# Minibinder mutations against an Oleidesulfovibrio putative anti-sigma regulatory factor

The target is a putative anti-sigma regulatory factor, serine/threonine protein kinase, from Oleidesulfovibrio.

Target sequence: MKQQPVKFTFCTRAEAQACRALVKGIVQVVSQWIVRQQLLDDLDLLLTEACANAVRHAYPPDSPGCVEIAVKLLPGKAVVCSISDWGEGFRQCPLDLQKPIPLCPPEAESGRGLYIISNLVDKFAILQKDNKNTLRVTINLAGR

Starting binder: MDEPSLRLRLIIENGDKKFEFFIKFEGGEDRDLAIKIVKQFIDVLVEFIEKDRDKPKAKFFDDDDKEYIIYTPKYKQ

Backbone model:
Amino acid sequence: MKQQPVKFTFCTRAEAQACRALVKGIVQVVSQWIVRQQLLDDLDLLLTEACANAVRHAYPPDSPGCVEIAVKLLPGKAVVCSISDWGEGFRQCPLDLQKPIPLCPPEAESGRGLYIISNLVDKFAILQKDNKNTLRVTINLAGR
Amino acid sequence: MDEPSLRLRLIIENGDKKFEFFIKFEGGEDRDLAIKIVKQFIDVLVEFIEKDRDKPKAKFFDDDDKEYIIYTPKYKQ
């Protein structure tokens, strides 16, 4: 059976309730390609933590900008998620490619979410381009 | 050749709460599948938000901000 890659892009305000609703919707959509509950739970957790970082750190509390989540589904191969914001806080993430991943969960709020994400995915990258901060993660579907 | 795409601005209102979402589907040639998936996404969003007593309403707008469709999602009793 051949399935074509598909890509969805979602955007909402960097606000806790909006992002939580968005994550639930995304996981439901993805569940049509991913049947293993553990992978869906991992996706839920990683998207929740990525959005929480944007909600807490990207924008002033009284003037939240947007969070964008792009999901690319490569059937039988991988799910690639890109979580983006246009704020300044994400640019100083402890998991910047210039720094090692912490060996233990940090007690500091800003580092805990990225530590959790790094343990849930097969690949991740932090990208900063054109005033846009992007966390890109890859979850392999083969052997899972 | 243009790839099929679907772009929607979605507003969900539940009492005094208002949520805005933008949704874009890219790639593939199956526009009917894209529409089906977007409807499922909307249903989950409304069900999640509907935990309050008010019945939520979903409003759809095209790229020109013209109101396109109002859905009343299914209500589970």

All structures and outcomes here are computed predictions, not laboratory measurements.

## The pairing strand and the adjacent helix

The first candidate adds Phe22Asp and Val44Ala to the starting binder, and the predicted effect on binding is favorable. In the binder's second strand, Asp22 keeps the backbone hydrogen bond to target Cys11, which needs no aromatic ring. In its first helix, Ala44 retains target Gln28 but loses target Lys24 and Gly25. A smaller side chain may let the helices settle together, although neither mutation is isolated. This becomes the current lead.

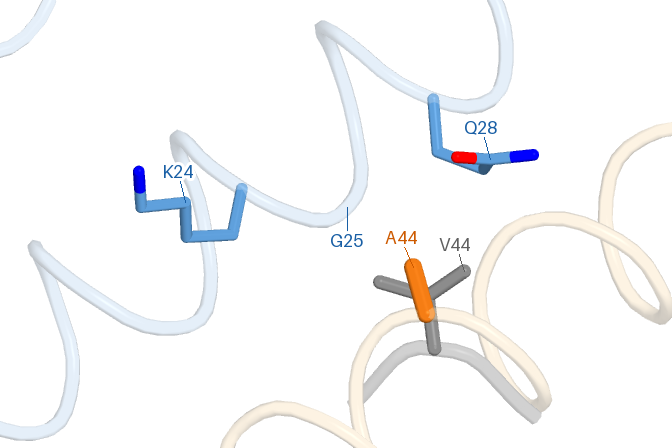
Val44Ala beside target Lys24, Gly25 and Gln28, with the old side chain gray, the new one orange and target residues blue. Each close-up shows one of several predicted models, with close polar atoms joined by dashes; the discussion ignores those that don't recur across predictions.

Carrying Glu20Thr, Phe21Leu, Glu29Trp and Gln40Ser, the binder is predicted to bind more weakly than the current lead. On the strand, Thr20 keeps a backbone hydrogen bond to target Thr12, but Leu21 trades the ring's contacts with target Thr12 and Leu22 for target Phe10, possibly leaving space unfilled. Helix residue 40 moves its hydrogen bond from target Gln28 to Gln32, and loop residue 29 still has no stable contact.

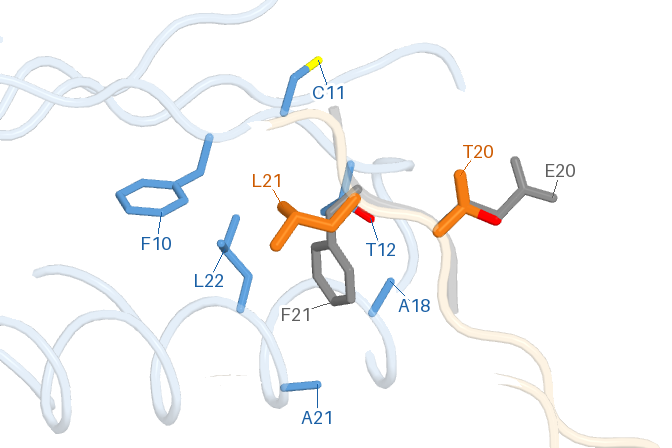
Phe21Leu and Glu20Thr near target Phe10, Thr12 and Leu22.

Asp22Tyr with Gln40Ala is expected to make the binder neither tighter nor looser than the current lead. Tyr22 preserves the backbone pairing with target Cys11, and Ala40 still touches target Gln28, Val29 and Gln32. The glutamine's hydrogen bond therefore appears dispensable.

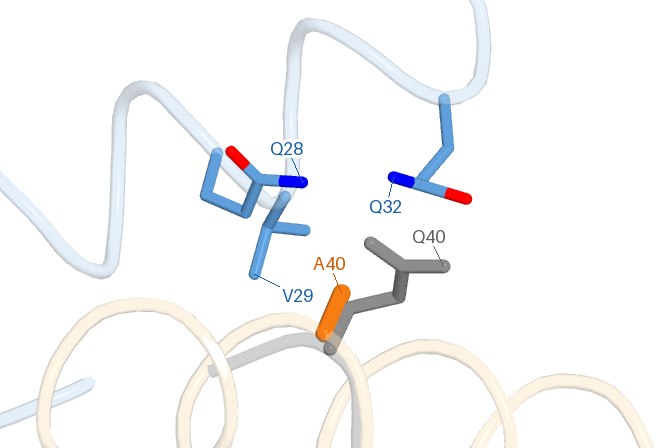
Gln40Ala with target Gln28, Val29 and Gln32.

Phe21Ile and Leu45Lys, placed in the current lead, shift predicted binding very unfavorably. No reliable complex emerges, so the new contacts are unknown. Removing the ring against target Thr12 and Leu22, or putting a charge on the helix opposite nonpolar target Ala21, could be responsible.

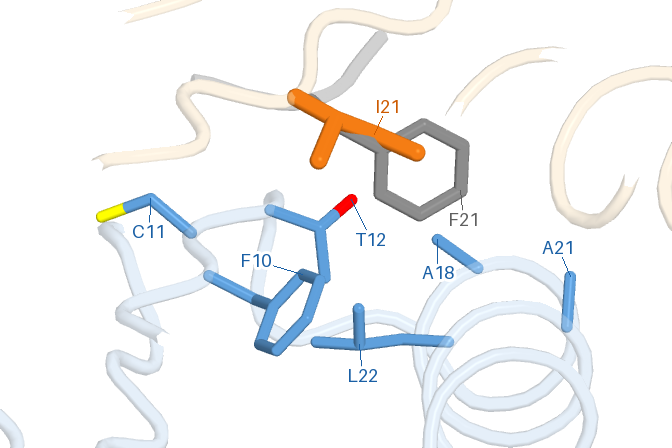
Phe21Ile with target Thr12, Ala21 and Leu22.

Phe19Tyr with Leu45Met is modelled as weaker than the current lead. Strand residue 19 stays against target Gln17 and Ala18, while Met45 keeps target Ala21 and also reaches target Leu22. Elsewhere, binder Leu33 and Ile37 lose target Trp33 and Phe10, respectively, suggesting that the helix sits differently.

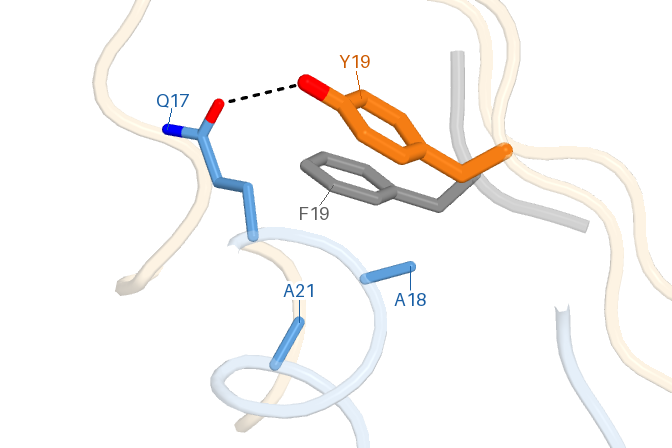
Phe19Tyr beside target Gln17, Ala18 and Ala21.

## The hydrophobic center

For Phe25Tyr with Ile37Leu, the computed effect on binding is neutral. Strand residue 25 keeps target Phe8 and adds target Val6, while helix residue 37 exchanges target Phe10 for Gln32. These conservative mutations seem to redistribute packing without improving it, and the current lead stands.

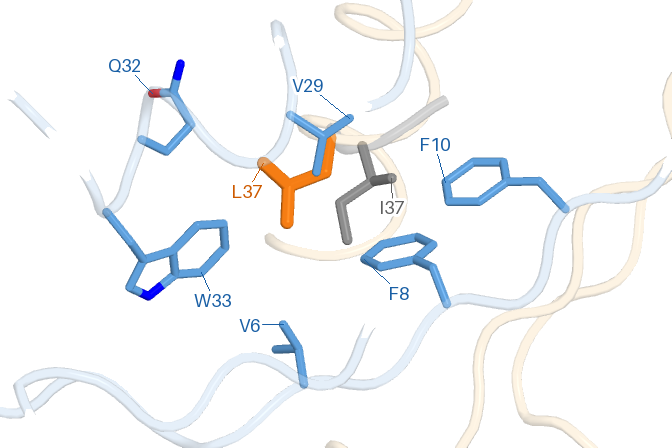
Ile37Leu among target Phe8, Phe10, Val29, Gln32 and Trp33.

With Phe19Tyr, Glu26Lys, Phe41Glu and Leu45Gln, the predicted interaction is far weaker than that of the current lead. The binder cannot be placed with confidence. In the lead, helix residue Phe41 rests on target Phe10, Leu22, Gly25 and Val29, where burying a carboxylate should be costly. Reversing strand residue Glu26, which forms a salt bridge with target Lys7, or making position 45 polar may also contribute.

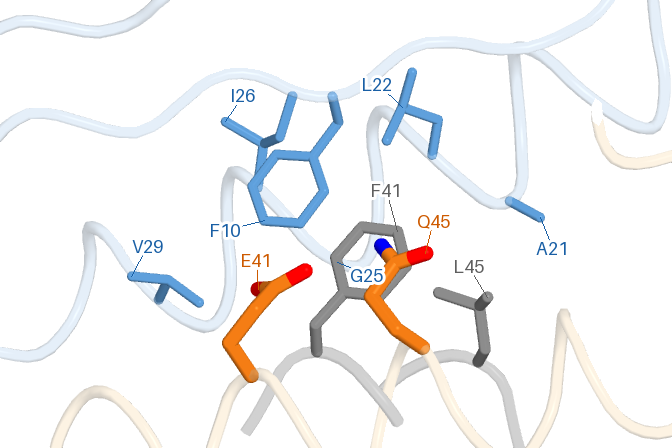
Phe41Glu and Leu45Gln with target Phe10, Ala21, Leu22, Gly25 and Val29.

Ile23Met with Leu45Val is expected to give a tighter binder than the current lead. Strand residue 23 still meets target Phe10, and residue 45 still meets target Ala21. Binder Phe25 now reaches target Phe10 too. Flexible methionine and compact valine may fit this nonpolar surface better, though their contributions cannot be separated. Both are carried forward.

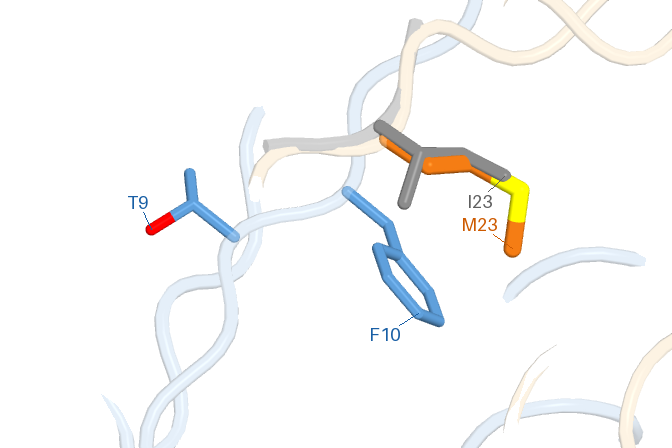
Ile23Met beside target Thr9 and Phe10.

## Along the binder helix

Introducing Ile37Asn and Phe48Glu into the current lead shifts modelled binding unfavorably. Asn37 gains a hydrogen bond to target Gln32 but loses target Phe10, plausibly a poor exchange in a hydrophobic patch. Farther along the helix, Glu48 touches target Arg20, Ala21 and Lys24, as the phenylalanine does.

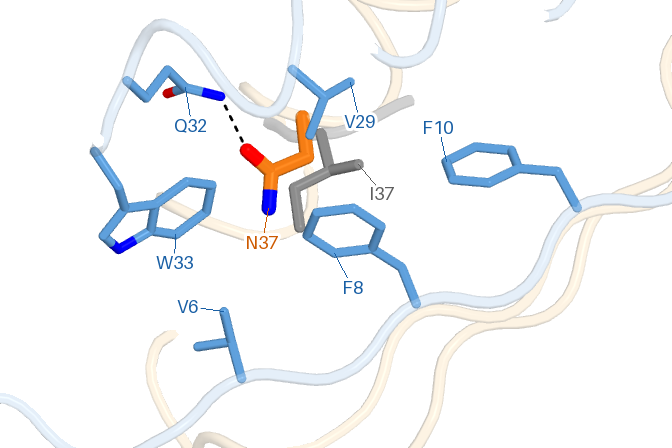
Ile37Asn with target Phe10, Val29, Gln32 and Trp33.

Against the current lead, Lys24Leu with Ile37Asn is predicted to be weaker. Binder strand residue 24 keeps its backbone pairing with target Thr9. Asn37 again bonds to target Gln32, this time losing target Trp33 as well as Phe10. The shared asparagine is the likelier cause.

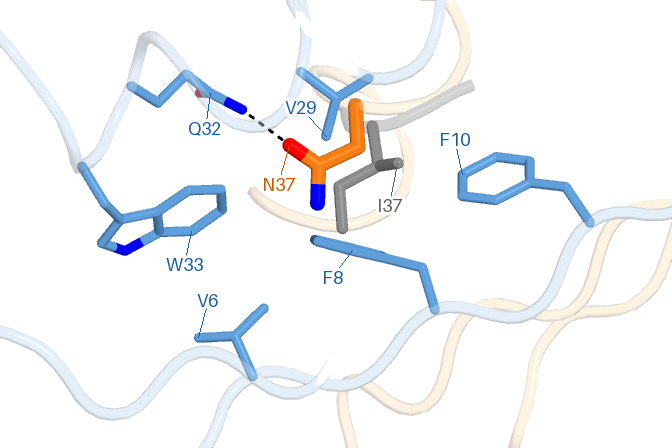
Ile37Asn near target Phe8, Phe10, Gln32 and Trp33.

Glu26Lys, Ile37Val, Gln40Glu and Phe41Tyr are evaluated together, and the prediction is strongly unfavorable. Lys26 pairs with the backbone of target Lys7, Val37 trades target Phe10 for Phe8, and Glu40 bonds to target Gln28 instead of Gln32. Tyr41 keeps the ring's partners and adds target Val29. These contacts do not explain so large a loss, though a buried hydroxyl or neighboring positive charges might.

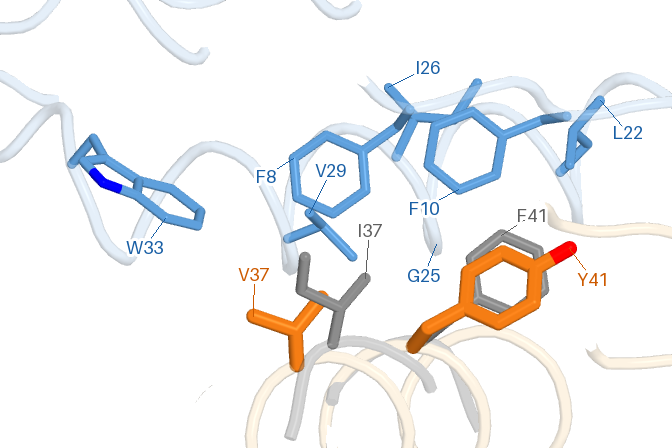
Phe41Tyr and Ile37Val among target Phe8, Phe10, Leu22, Gly25 and Val29.

Carrying Lys24Leu and Phe48Glu, the binder matches the current lead in predicted binding. Both positions retain their partners, and binder Lys17 and Asp52 gain hydrogen bonds to target Gln17. The pair is not adopted, but its neutrality further implicates Ile37Asn in the earlier losses.

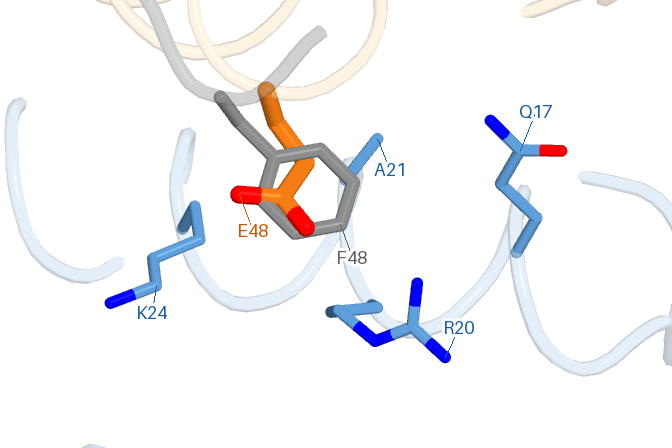
Phe48Glu beside target Gln17, Arg20, Ala21 and Lys24.

## The interface edges and outer surface

Glu13Leu with Asp65Gly is expected to leave binding as tight as in the current lead. These positions, in the binder's first strand and a loop, have no lasting target contact before or after mutation, which fits the result.

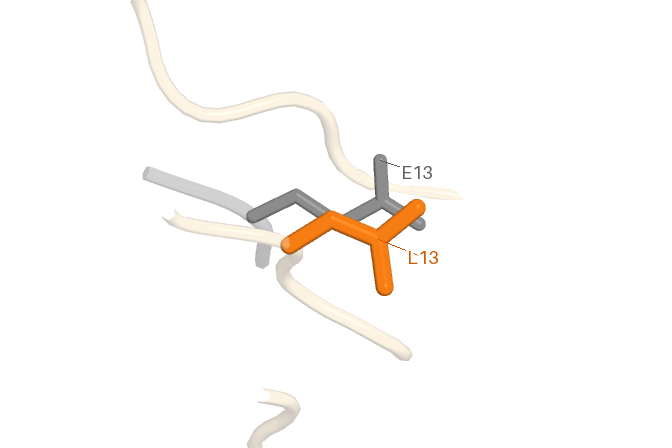
Glu13Leu, with no target residue close enough to draw.

Lys24Leu, Phe25Ala, Gln40Leu and Phe48Glu, placed in the current lead, shift predicted binding favorably. Leu24 and Glu48 keep the existing contacts. Ala25 gives up packing against target Phe8 and Phe10 and only grazes the target strand, while Leu40 lies against target Gln32 without the former hydrogen bond. Binder Ile37 gains target Phe8, and binder Glu26 pairs with the backbone of target Lys7, perhaps because removing the ring makes room. Since Lys24Leu with Phe48Glu is neutral, the gain probably involves Phe25Ala, Gln40Leu or both. All four enter the current lead.

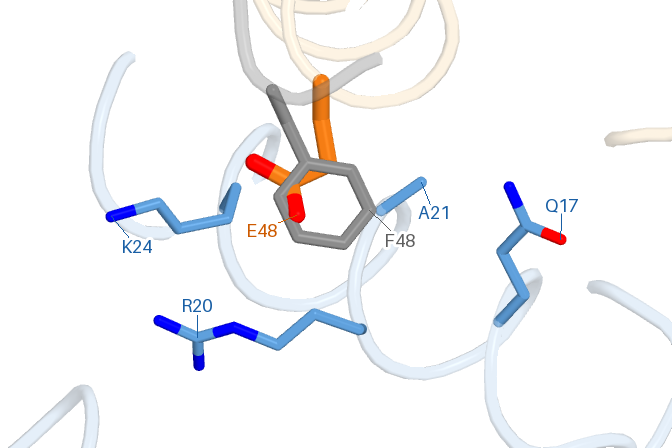
Phe48Glu with target Arg20, Ala21 and Lys24.

Relative to the current lead, a candidate with Phe19His, Asp22Glu, Glu48Met and Asp52Ser is computed to be far weaker. His19 makes only marginal contact with target Gln17 and Ala18, and loop residue 52 loses its faint contact with target Gln17. Glu22 and Met48 retain their partners, so lost packing at position 19 is a plausible but unproven cause.

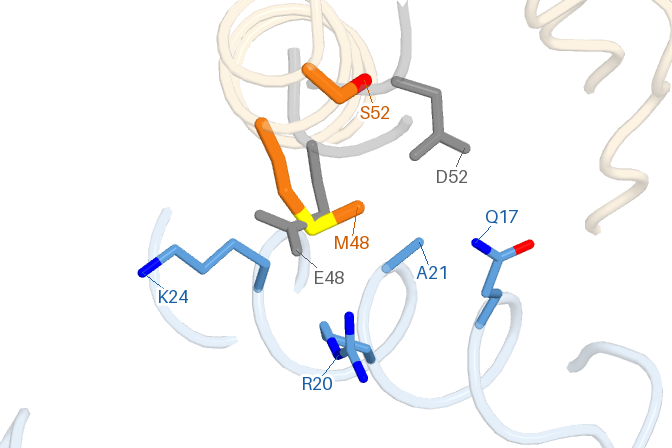
Glu48Met and Asp52Ser with target Gln17, Arg20, Ala21 and Lys24.

For Glu20Thr, Met23Phe, Glu29Lys and Asp52Ser, the predicted effect on binding is unfavorable. Thr20 and Phe23 keep target Thr12 and Phe10, respectively, while loop residues 29 and 52 lose glancing contacts with target Gln4 and Gln17. Binder Glu26 loses its backbone pairing and salt bridge with target Lys7. A bulkier residue 23 or the charge reversal at 29 may unsettle that end of the strand.

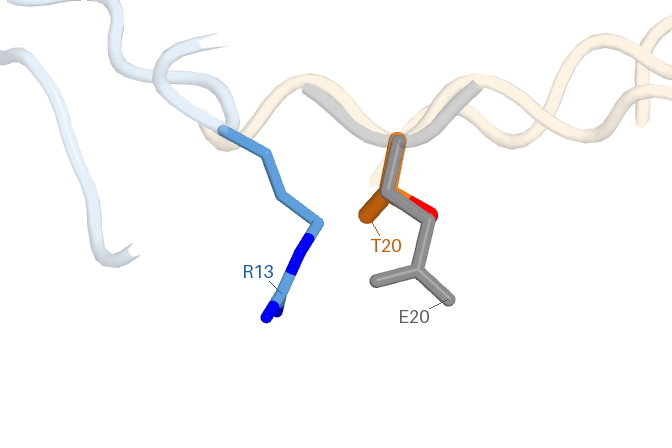
Glu20Thr beside target Arg13.

## The interface as a whole

The best design carries Phe22Asp, Ile23Met, Lys24Leu, Phe25Ala, Gln40Leu, Val44Ala, Leu45Val and Phe48Glu. It is predicted to bind far better than the starting binder, through a confidently modelled interface.

Best design: MDEPSLRLRLIIENGDKKFEFDMLAEGGEDRDLAIKIVKLFIDAVVEEIEKDRDKPKAKFFDDDDKEYIIYTPKYKQ

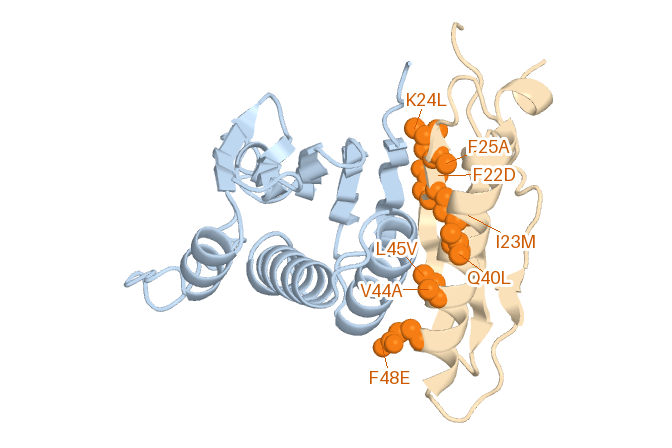
The whole complex, with the target pale blue, the binder pale orange and side chains that differ from the start as orange spheres.

The predictions favor a binder strand whose positions 20, 22, 24 and 26 form backbone hydrogen bonds with target Thr12, Cys11, Thr9 and Lys7. Positions 22 and 24 tolerate quite different side chains, while glutamate at 26 complements target Lys7.

Beside this pairing, they favor hydrophobic packing: binder Phe19 against target Gln17 and Ala18, and binder Phe21, Met23, Ile37 and Phe41 over the patch formed by target Phe8, Phe10, Leu22 and Val29. Leucine also appears acceptable at 37. The improved binders surround this center with compact Ala25, Ala44 and Val45 and with nonpolar Leu40. Position 48 accepts glutamate next to target Arg20 and Lys24.

The predictions disfavor candidates that replace binder Phe19, Phe21 or Phe41, put polar residues at 37 or 45, or reverse the charge at 26. Because every candidate combines mutations, these preferences for individual positions remain inferences.